# Designing a nanobody against a DUF3870 domain-containing protein

A helical glutamate, hydrogen-bonded to the CDR3 loop of the starting nanobody, marks one edge of this site on the DUF3870 domain-containing protein from Actinomycetes. Beyond it lie nonpolar and charged helical side chains and a short acidic loop.

Target sequence: MYGDDRIQQVLRNPRVVLVSGYARLPDSVASHSQYQRLGVVLAVDTADGRVVAADTTLLTELARDFFRALVEGESVTEDVAELVRRVQTRYAGQSGAALTTALRRCLETYVQLREGDQLPADPGVGQEARP

Starting nanobody: QVQLQESGGGLVQAGGSLRLSCAKSGRSRGIVTMGWFRQAPGKEREFVAAIGLLQETTNYADSVKGRFTILRDKGMNTAYLQMNSLEPEDTAVYYCAASQSLRPRREDFAFWGQGTQVTVSS

Computed backbone of the complex, before any changes:
Amino acid sequence: MYGDDRIQQVLRNPRVVLVSGYARLPDSVASHSQYQRLGVVLAVDTADGRVVAADTTLLTELARDFFRALVEGESVTEDVAELVRRVQTRYAGQSGAALTTALRRCLETYVQLREGDQLPADPGVGQEARP
Amino acid sequence: QVQLQESGGGLVQAGGSLRLSCAKSGRSRGIVTMGWFRQAPGKEREFVAAIGLLQETTNYADSVKGRFTILRDKGMNTAYLQMNSLEPEDTAVYYCAASQSLRPRREDFAFWGQGTQVTVSS
């Protein structure tokens, strides 16, 4: 009714960052002839490290929806290995290795931002002086 | 509540080889690097090797380059240290360690195993 803009509300939150990762596809995968790379993007709420939205360049809507179901709502800071293993074990197919590689690159990019202290601050918190 | 468990230590003759394993269990708490340190009797603990769990980037102490190889499994829960061309100076307790940092300094390793003894005889 009112525009279901929940994804837009989430993406407009200045705490949310988008990270991406890409991996080379095997020659035998149907999507390879069109793009040669598989992309994964994650929108992450930096307050708690949770994936609030995810997408991929997988060709079918079902595959994209399945990937979203595996990763949305999950933390990229609590159990990184479990998130990757979930995708490795639940996504069978020739694109599976590329998908998990692209996911790992997203996760590394996020950790790099945290280490560099480059994650956005919550605009409602402010930087209060300490004595 | 991360737990690190080493295995594979033992006695080996100089020139020999040994492979250590470290299994990570429990909730990982954002661990993205695993590594190995060692401590000889009467000496300070020293860095040996580390591997990034996400992209498998490796780093080695100069004293072990070319002889030791750090690896990890596809499930990102186990790190291995393949030790070749062992020398008596490699005798130490070897500790598995883990960090939430991609390129941790020594102080950034917050999680530790109990250690496994490696003894290299002449």
């Amino acid at each position: 009714m009112y525009g279901d803009d929940r994804i837009q509300q989430v993406l407009r939150n200045p705490r949310v960052v988008l990270v991406s990762g890409y991996a080379r596809l095997p020659d035998s995968v149907a999507s390879h002839s069109q793009y040669q790379r598989l992309g994964v993007v994650l929108a992450v709420d930096t307050a708690d490290g949770r994936v609030v939205a995810a997408d991929t360049t997988l060709l079918t809507e079902l595959a994209r929806d399945f990937f979203r179901a595996l990763v949305e709502g999950e933390s990229v800071t609590e159990d990184v290995a479990e998130l990757v293993r979930r995708v490795q074990t639940r996504y069978a197919g020739q694109s599976g290795a590329a998908l998990t590689t692209a996911l790992r690159r997203c996760l590394e990019t996020y950790v790099q931002l945290r280490e560099g202290d480059q994650l956005p601050a919550d605009p409602g918190v402010g930087q209060e002086a300490r004595p | 509540q991360v737990q690190l468990q080493e295995s594979g230590g033992g006695l080996v003759q100089a020139g020999g080889s040994l492979r250590l394993s470290c299994a990570k269990s429990g909730r990982s708490r954002g661990i993205v690097t695993m590594g190995w340190f060692r401590q000889a009797p009467g000496k300070e603990r020293e860095f040996v090797a580390a591997i990034g769990l996400l992209q498998e980037t490796t780093n080695y102490a100069d004293s072990v380059k070319g002889r030791f190889t750090i690896l990890r499994d596809k499930g990102m829960n186990t790190a291995y240290l393949q030790m070749n061309s062992l020398e008596p100076e490699d005798t130490a307790v070897y500790y598995c360690a883990a960090s939430q940092s991609l390129r941790p300094r020594r102080e950034d390793f917050a999680f530790w195993g109990q250690g496994t003894q490696v003894t290299v005889s002449s």

The structures and binding effects described here are computed, not measured. Each chain is numbered sequentially, without an antibody scheme, making that glutamate the target's E115. Every variant is built on the best design so far, called the template.

Variant 1. Binder S101, in CDR3, hydrogen-bonds to target E115. What does S101T do? Prediction: affinity is about level, and serine stays. Threonine rests against E115 without the hydrogen bond, and the pose shifts. Its extra packing may offset the lost polar contact.

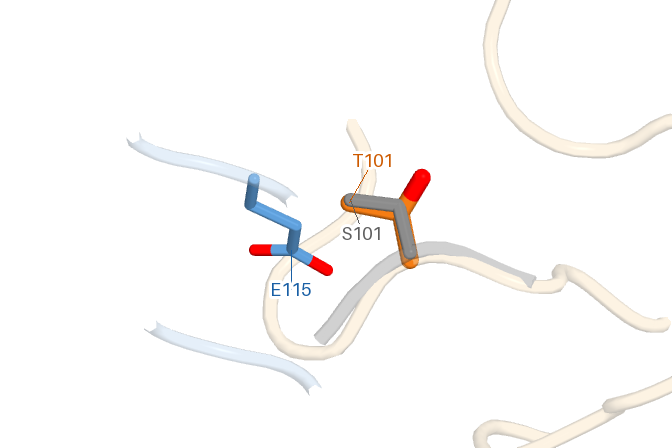
S101T beside target E115, with the old side chain gray, the new one orange and target residues blue. Dashes in these pictures mark polar contacts in a single prediction; only those that persist from model to model count as bonds in the text.

Variant 2. Binder L102, also in CDR3, lies against target E108, V111 and Q112, while its backbone hydrogen-bonds to E115. How does L102T fare? Prediction: it comes out ahead and becomes the template. Threonine keeps those contacts and adds a side-chain hydrogen bond to E115, although binder Q55 loses its bond to target E108. A residue bearing both a methyl and a hydroxyl probably suits this partly polar patch.

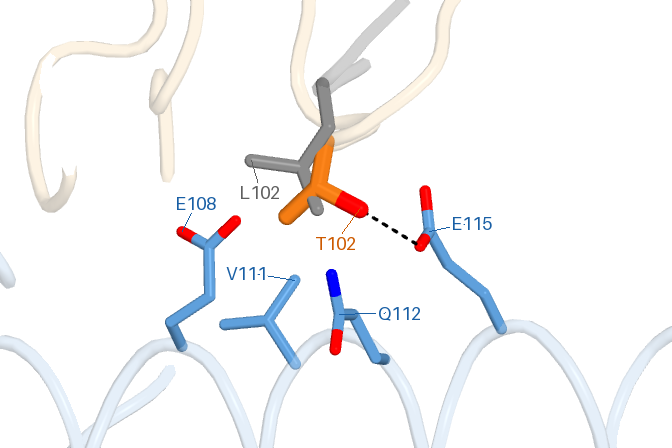
L102T with target E108, V111, Q112 and E115.

Variant 3. Binder Q55, in CDR2, now leans on target R105 and E108. What follows from Q55L? Prediction: computed affinity rises, and the change is carried forward. Leucine keeps both neighbors and also reaches target R104. Arginine and glutamate have hydrocarbon stems beneath their charged tips, and leucine plausibly covers these better than glutamine does.

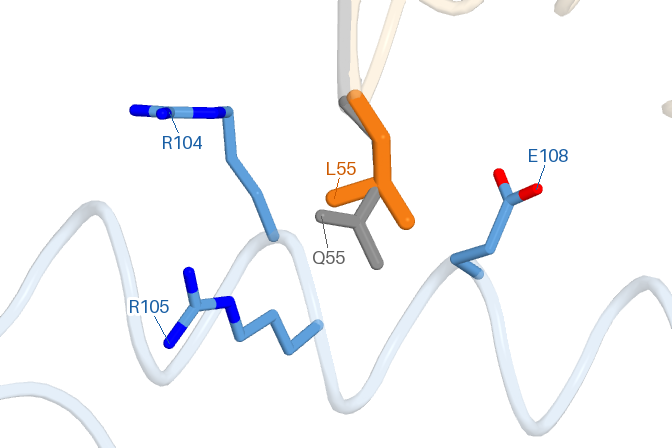
Q55L with target R104, R105 and E108.

Variant 4. Binder S101 still hydrogen-bonds to target E115. What happens with S101D? Prediction: the variant is expected to bind far more weakly and is dropped. No reliable pose emerges. Aspartate replaces a hydrogen-bond donor with a negative charge, which the glutamate would likely repel.

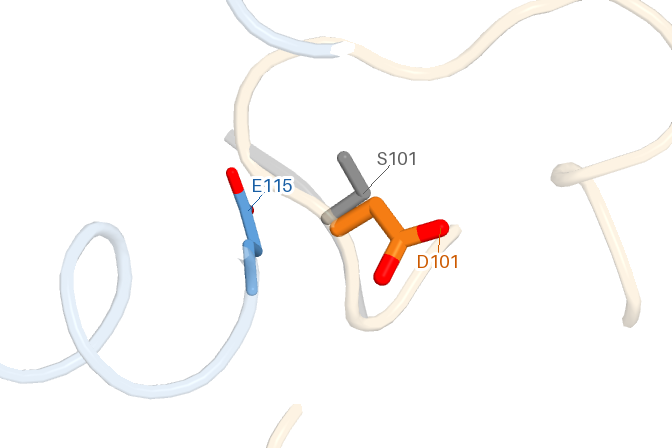
S101D laid onto the template's pose, beside target E115.

Variant 5. Binder L55 sits against target R104, R105 and E108. How does the aromatic change L55F compare? Prediction: it is far inferior by the score, so leucine remains. Phenylalanine touches the same residues, but the pose shifts and binder T102 loses its packing against target E108. The broad ring may fit only by displacing the nanobody.

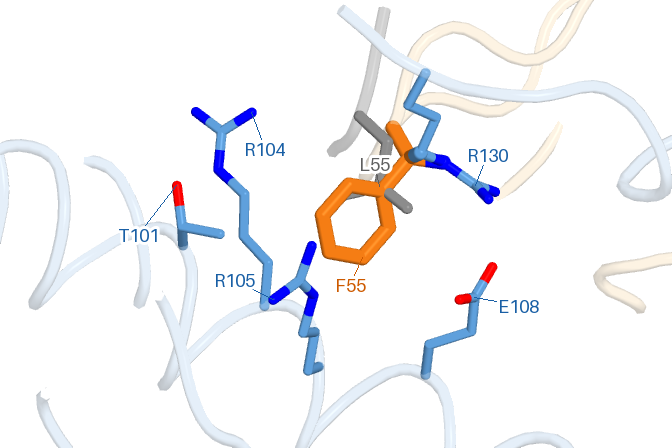
L55F with target T101, R104, R105, E108 and R130.

Variant 6. Binder G52, in CDR2, has no lasting contact with the target. What does G52M bring? Prediction: a large loss in modelled affinity, and the template stands. The variant cannot be placed with confidence, so contacts offer no explanation. The loop may need glycine's small size or backbone freedom.

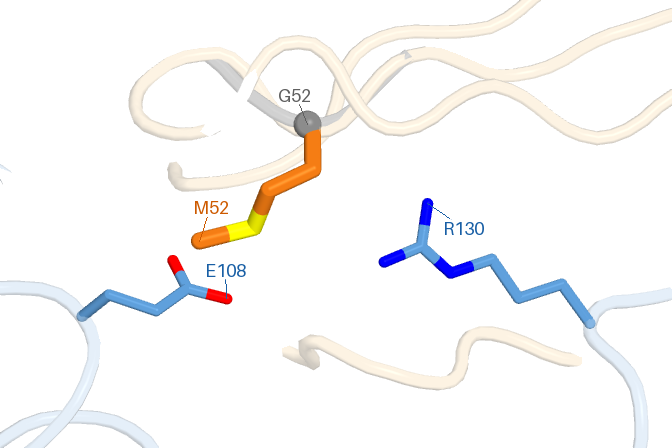
G52M laid onto the template's pose, with target E108 and R130.

Variant 7. Binder L54, in CDR2, nestles among target V80, R104, L107 and E108, with a backbone hydrogen bond to R104. What is the effect of L54E? Prediction: computed affinity falls steeply, and leucine is kept. No dependable pose is found. Although R104 offers an opposite charge, glutamate would probably be partly buried against valine and leucine, close to the like charge of E108.

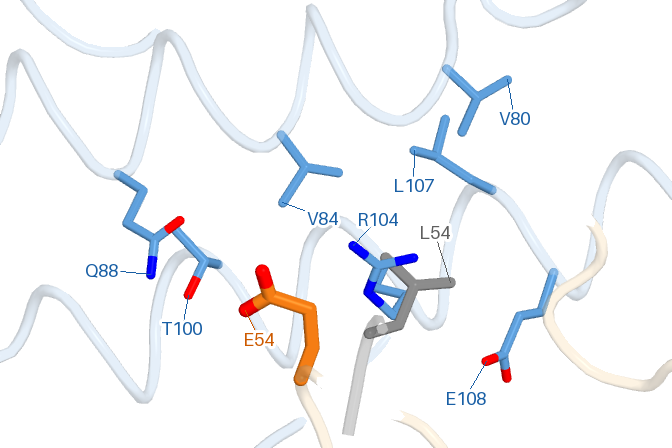
L54E with target V80, V84, Q88, T100, R104, L107 and E108.

Variant 8. Binder G52 still has no steady partner on the target. Where does G52D leave the design? Prediction: far behind the template, which is retained. Aspartate forms a salt bridge with target R104, but in a different pose. Since methionine also fares badly here, the likelier lesson is that this position has little room for a side chain, even one that finds a partner.

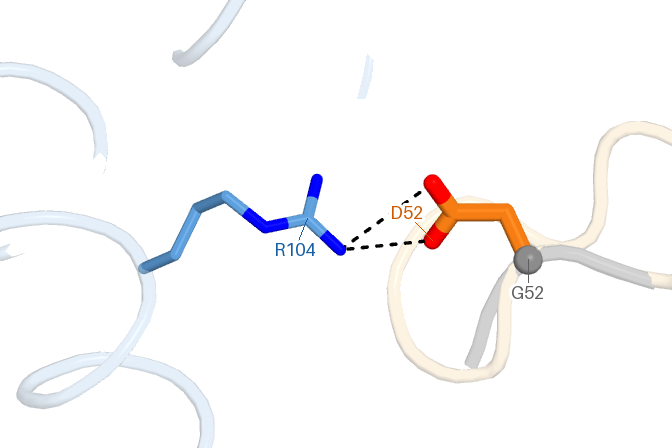
G52D beside target R104, with the old binder laid onto the new pose.

Variant 9. Binder G30, in CDR1, makes backbone-to-backbone hydrogen bonds with target loop residues T77 and E78. What comes of G30V? Prediction: the variant is expected to bind more weakly and is set aside. Valine touches T77, but the hydrogen bonds disappear, the pose shifts, and binder L54 leaves target V80. Glycine probably lets the loops meet without disturbing the rest of the interface.

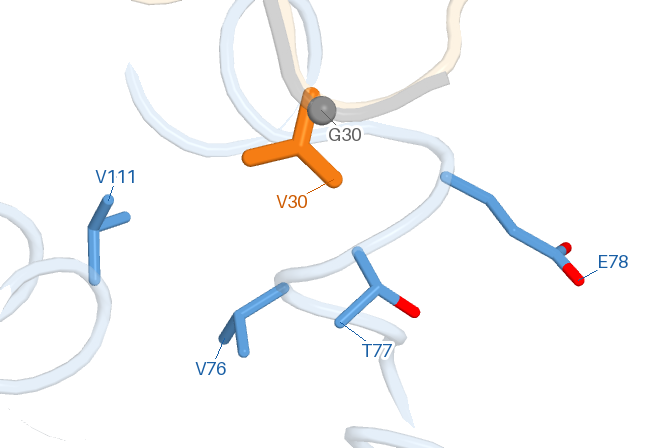
G30V with target V76, T77, E78 and V111, the old binder laid onto the new pose.

Variant 10. Binder F109, in CDR3, makes no consistent target contact. Does F109V alter anything? Prediction: it is inferior by the score, and phenylalanine stays. Valine makes no steady contact either, yet binder T102 loses its packing against target E108 and Q112. The ring may support the shape of CDR3 from within the nanobody.

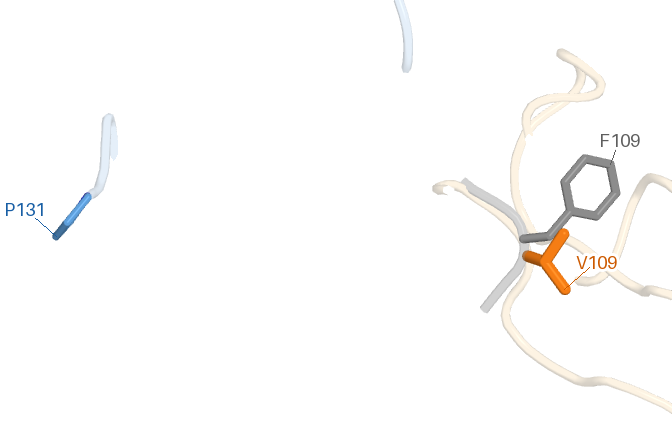
F109V with target P131.

Variant 11. The binder's own R105, in CDR3, also lacks a regular target partner. How does R105Q perform? Prediction: affinity is essentially unchanged, and the change is not adopted. Glutamine likewise finds no lasting contact, suggesting that this charge matters little to the interface.

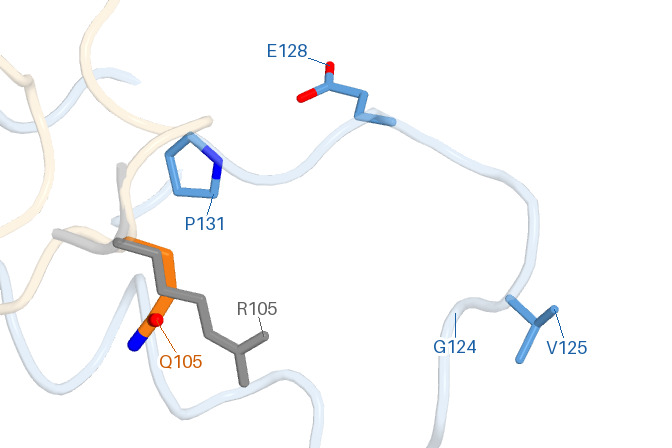
Binder R105Q with target G124, V125, E128 and P131.

Variant 12. Binder L55 continues to cover target R104, R105 and E108. What about L55Y, with its ring and hydroxyl? Prediction: the variant is modelled to bind much more weakly, so leucine is retained. It has no trustworthy pose. Together with phenylalanine, tyrosine suggests that aromatic bulk fits poorly against this stretch of helix.

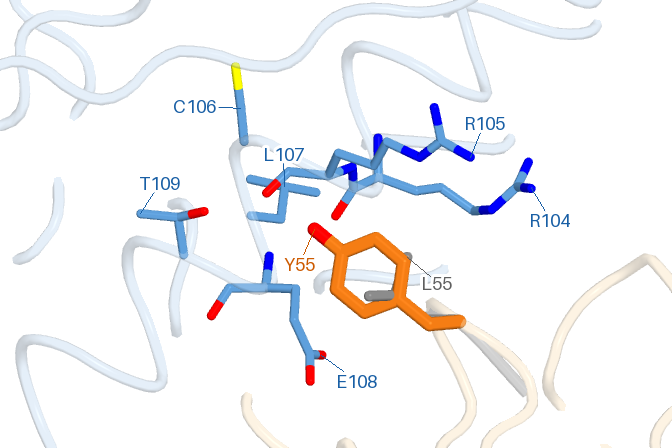
L55Y laid onto the template's pose, with target R104 through T109.

Variant 13. Binder T57, in CDR2, has no stable contact with the target. What results from T57V, which swaps a hydroxyl for a methyl? Prediction: a loss in computed affinity, leaving the template as it is. Valine gains no steady partner, and the contacts do not explain the result.

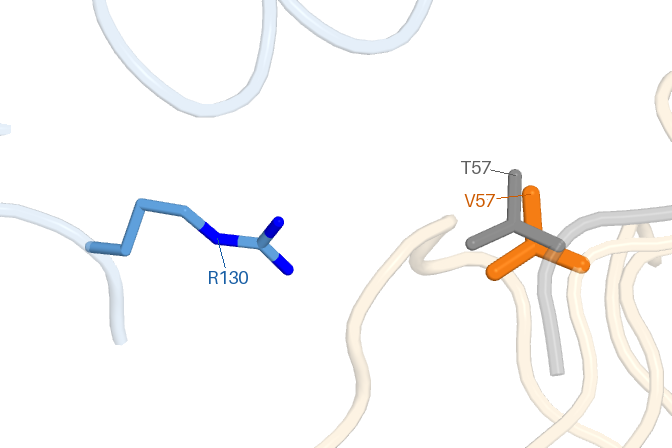
T57V with target R130.

Variant 14. Binder R29, in CDR1, only grazes target T77 and E78 in the template. How does R29N turn out? Prediction: it is expected to bind more tightly and becomes the template. Asparagine merely brushes E78, and binder G30 loses its backbone bond to T77 while keeping that to E78. These contacts do not account for the gain, though a shorter side chain might let CDR1 settle more comfortably.

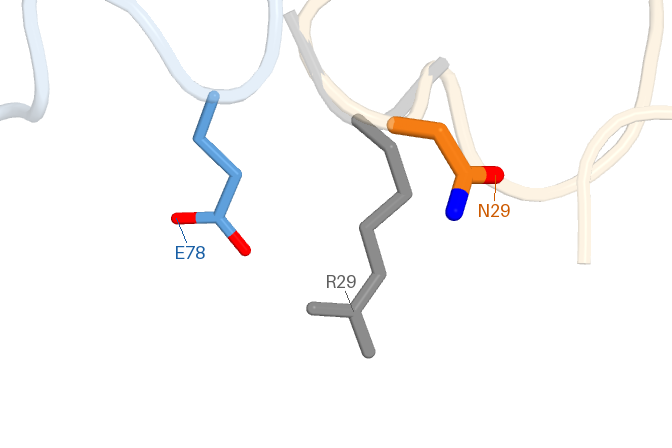
R29N beside target E78.

Variant 15. Binder G30 now pairs its backbone with that of target E78. What does G30L do? Prediction: it comes out behind, and glycine remains. Leucine's backbone bonds to target T77 instead, and its side chain meets T77, V80 and V111. The pose shifts, and binder V32 and L54 both lose contact with V80. As with valine, a side chain here seems to disrupt existing packing.

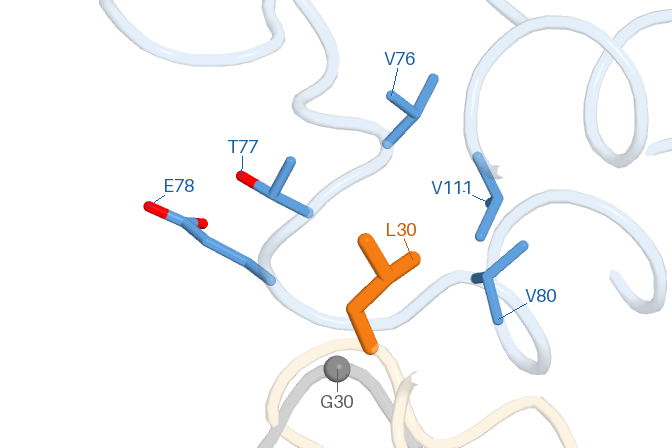
G30L with target V76, T77, E78, V80 and V111.

The best design overall combines R29N, Q55L and L102T. It comes out far ahead of the starting nanobody in the prediction, and its interface is modelled with confidence.

Final sequence: QVQLQESGGGLVQAGGSLRLSCAKSGRSNGIVTMGWFRQAPGKEREFVAAIGLLLETTNYADSVKGRFTILRDKGMNTAYLQMNSLEPEDTAVYYCAASQSTRPRREDFAFWGQGTQVTVSS

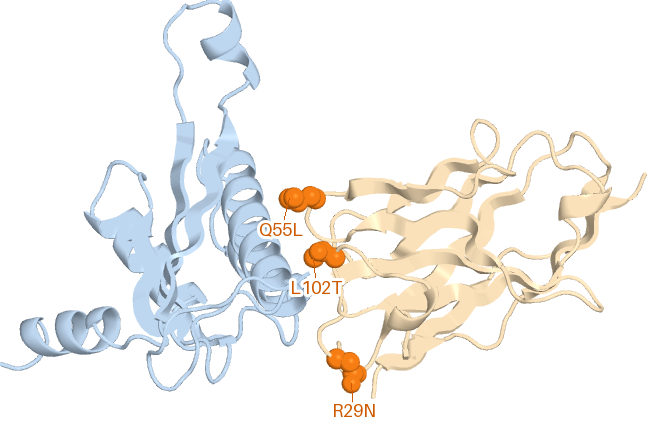
The whole final complex, with the target pale blue, the binder pale orange and side chains that differ from the start as orange spheres.

For this target, the predictions favor aliphatic packing from CDR2 and small hydrogen-bond donors from CDR3. Leucine at binder position 54 fits among target V80, R104, L107 and E108, while leucine at 55 covers target R104, R105 and E108. Binder S101 and T102 offer hydroxyls to target E115, which also forms a salt bridge with binder R103. Binder V32 and M76 add nonpolar contact around target V80, although they, like R103, are not varied here.

The predictions also favor glycine at binder position 30, where the backbone meets target E78, and asparagine over arginine at 29. They support keeping binder G52, T57 and F109 despite their lack of steady target contacts. The changes to avoid, by the same predictions, are acidic residues at binder positions 54 and 101, aromatic rings at 55, and added side chains at 30 and 52.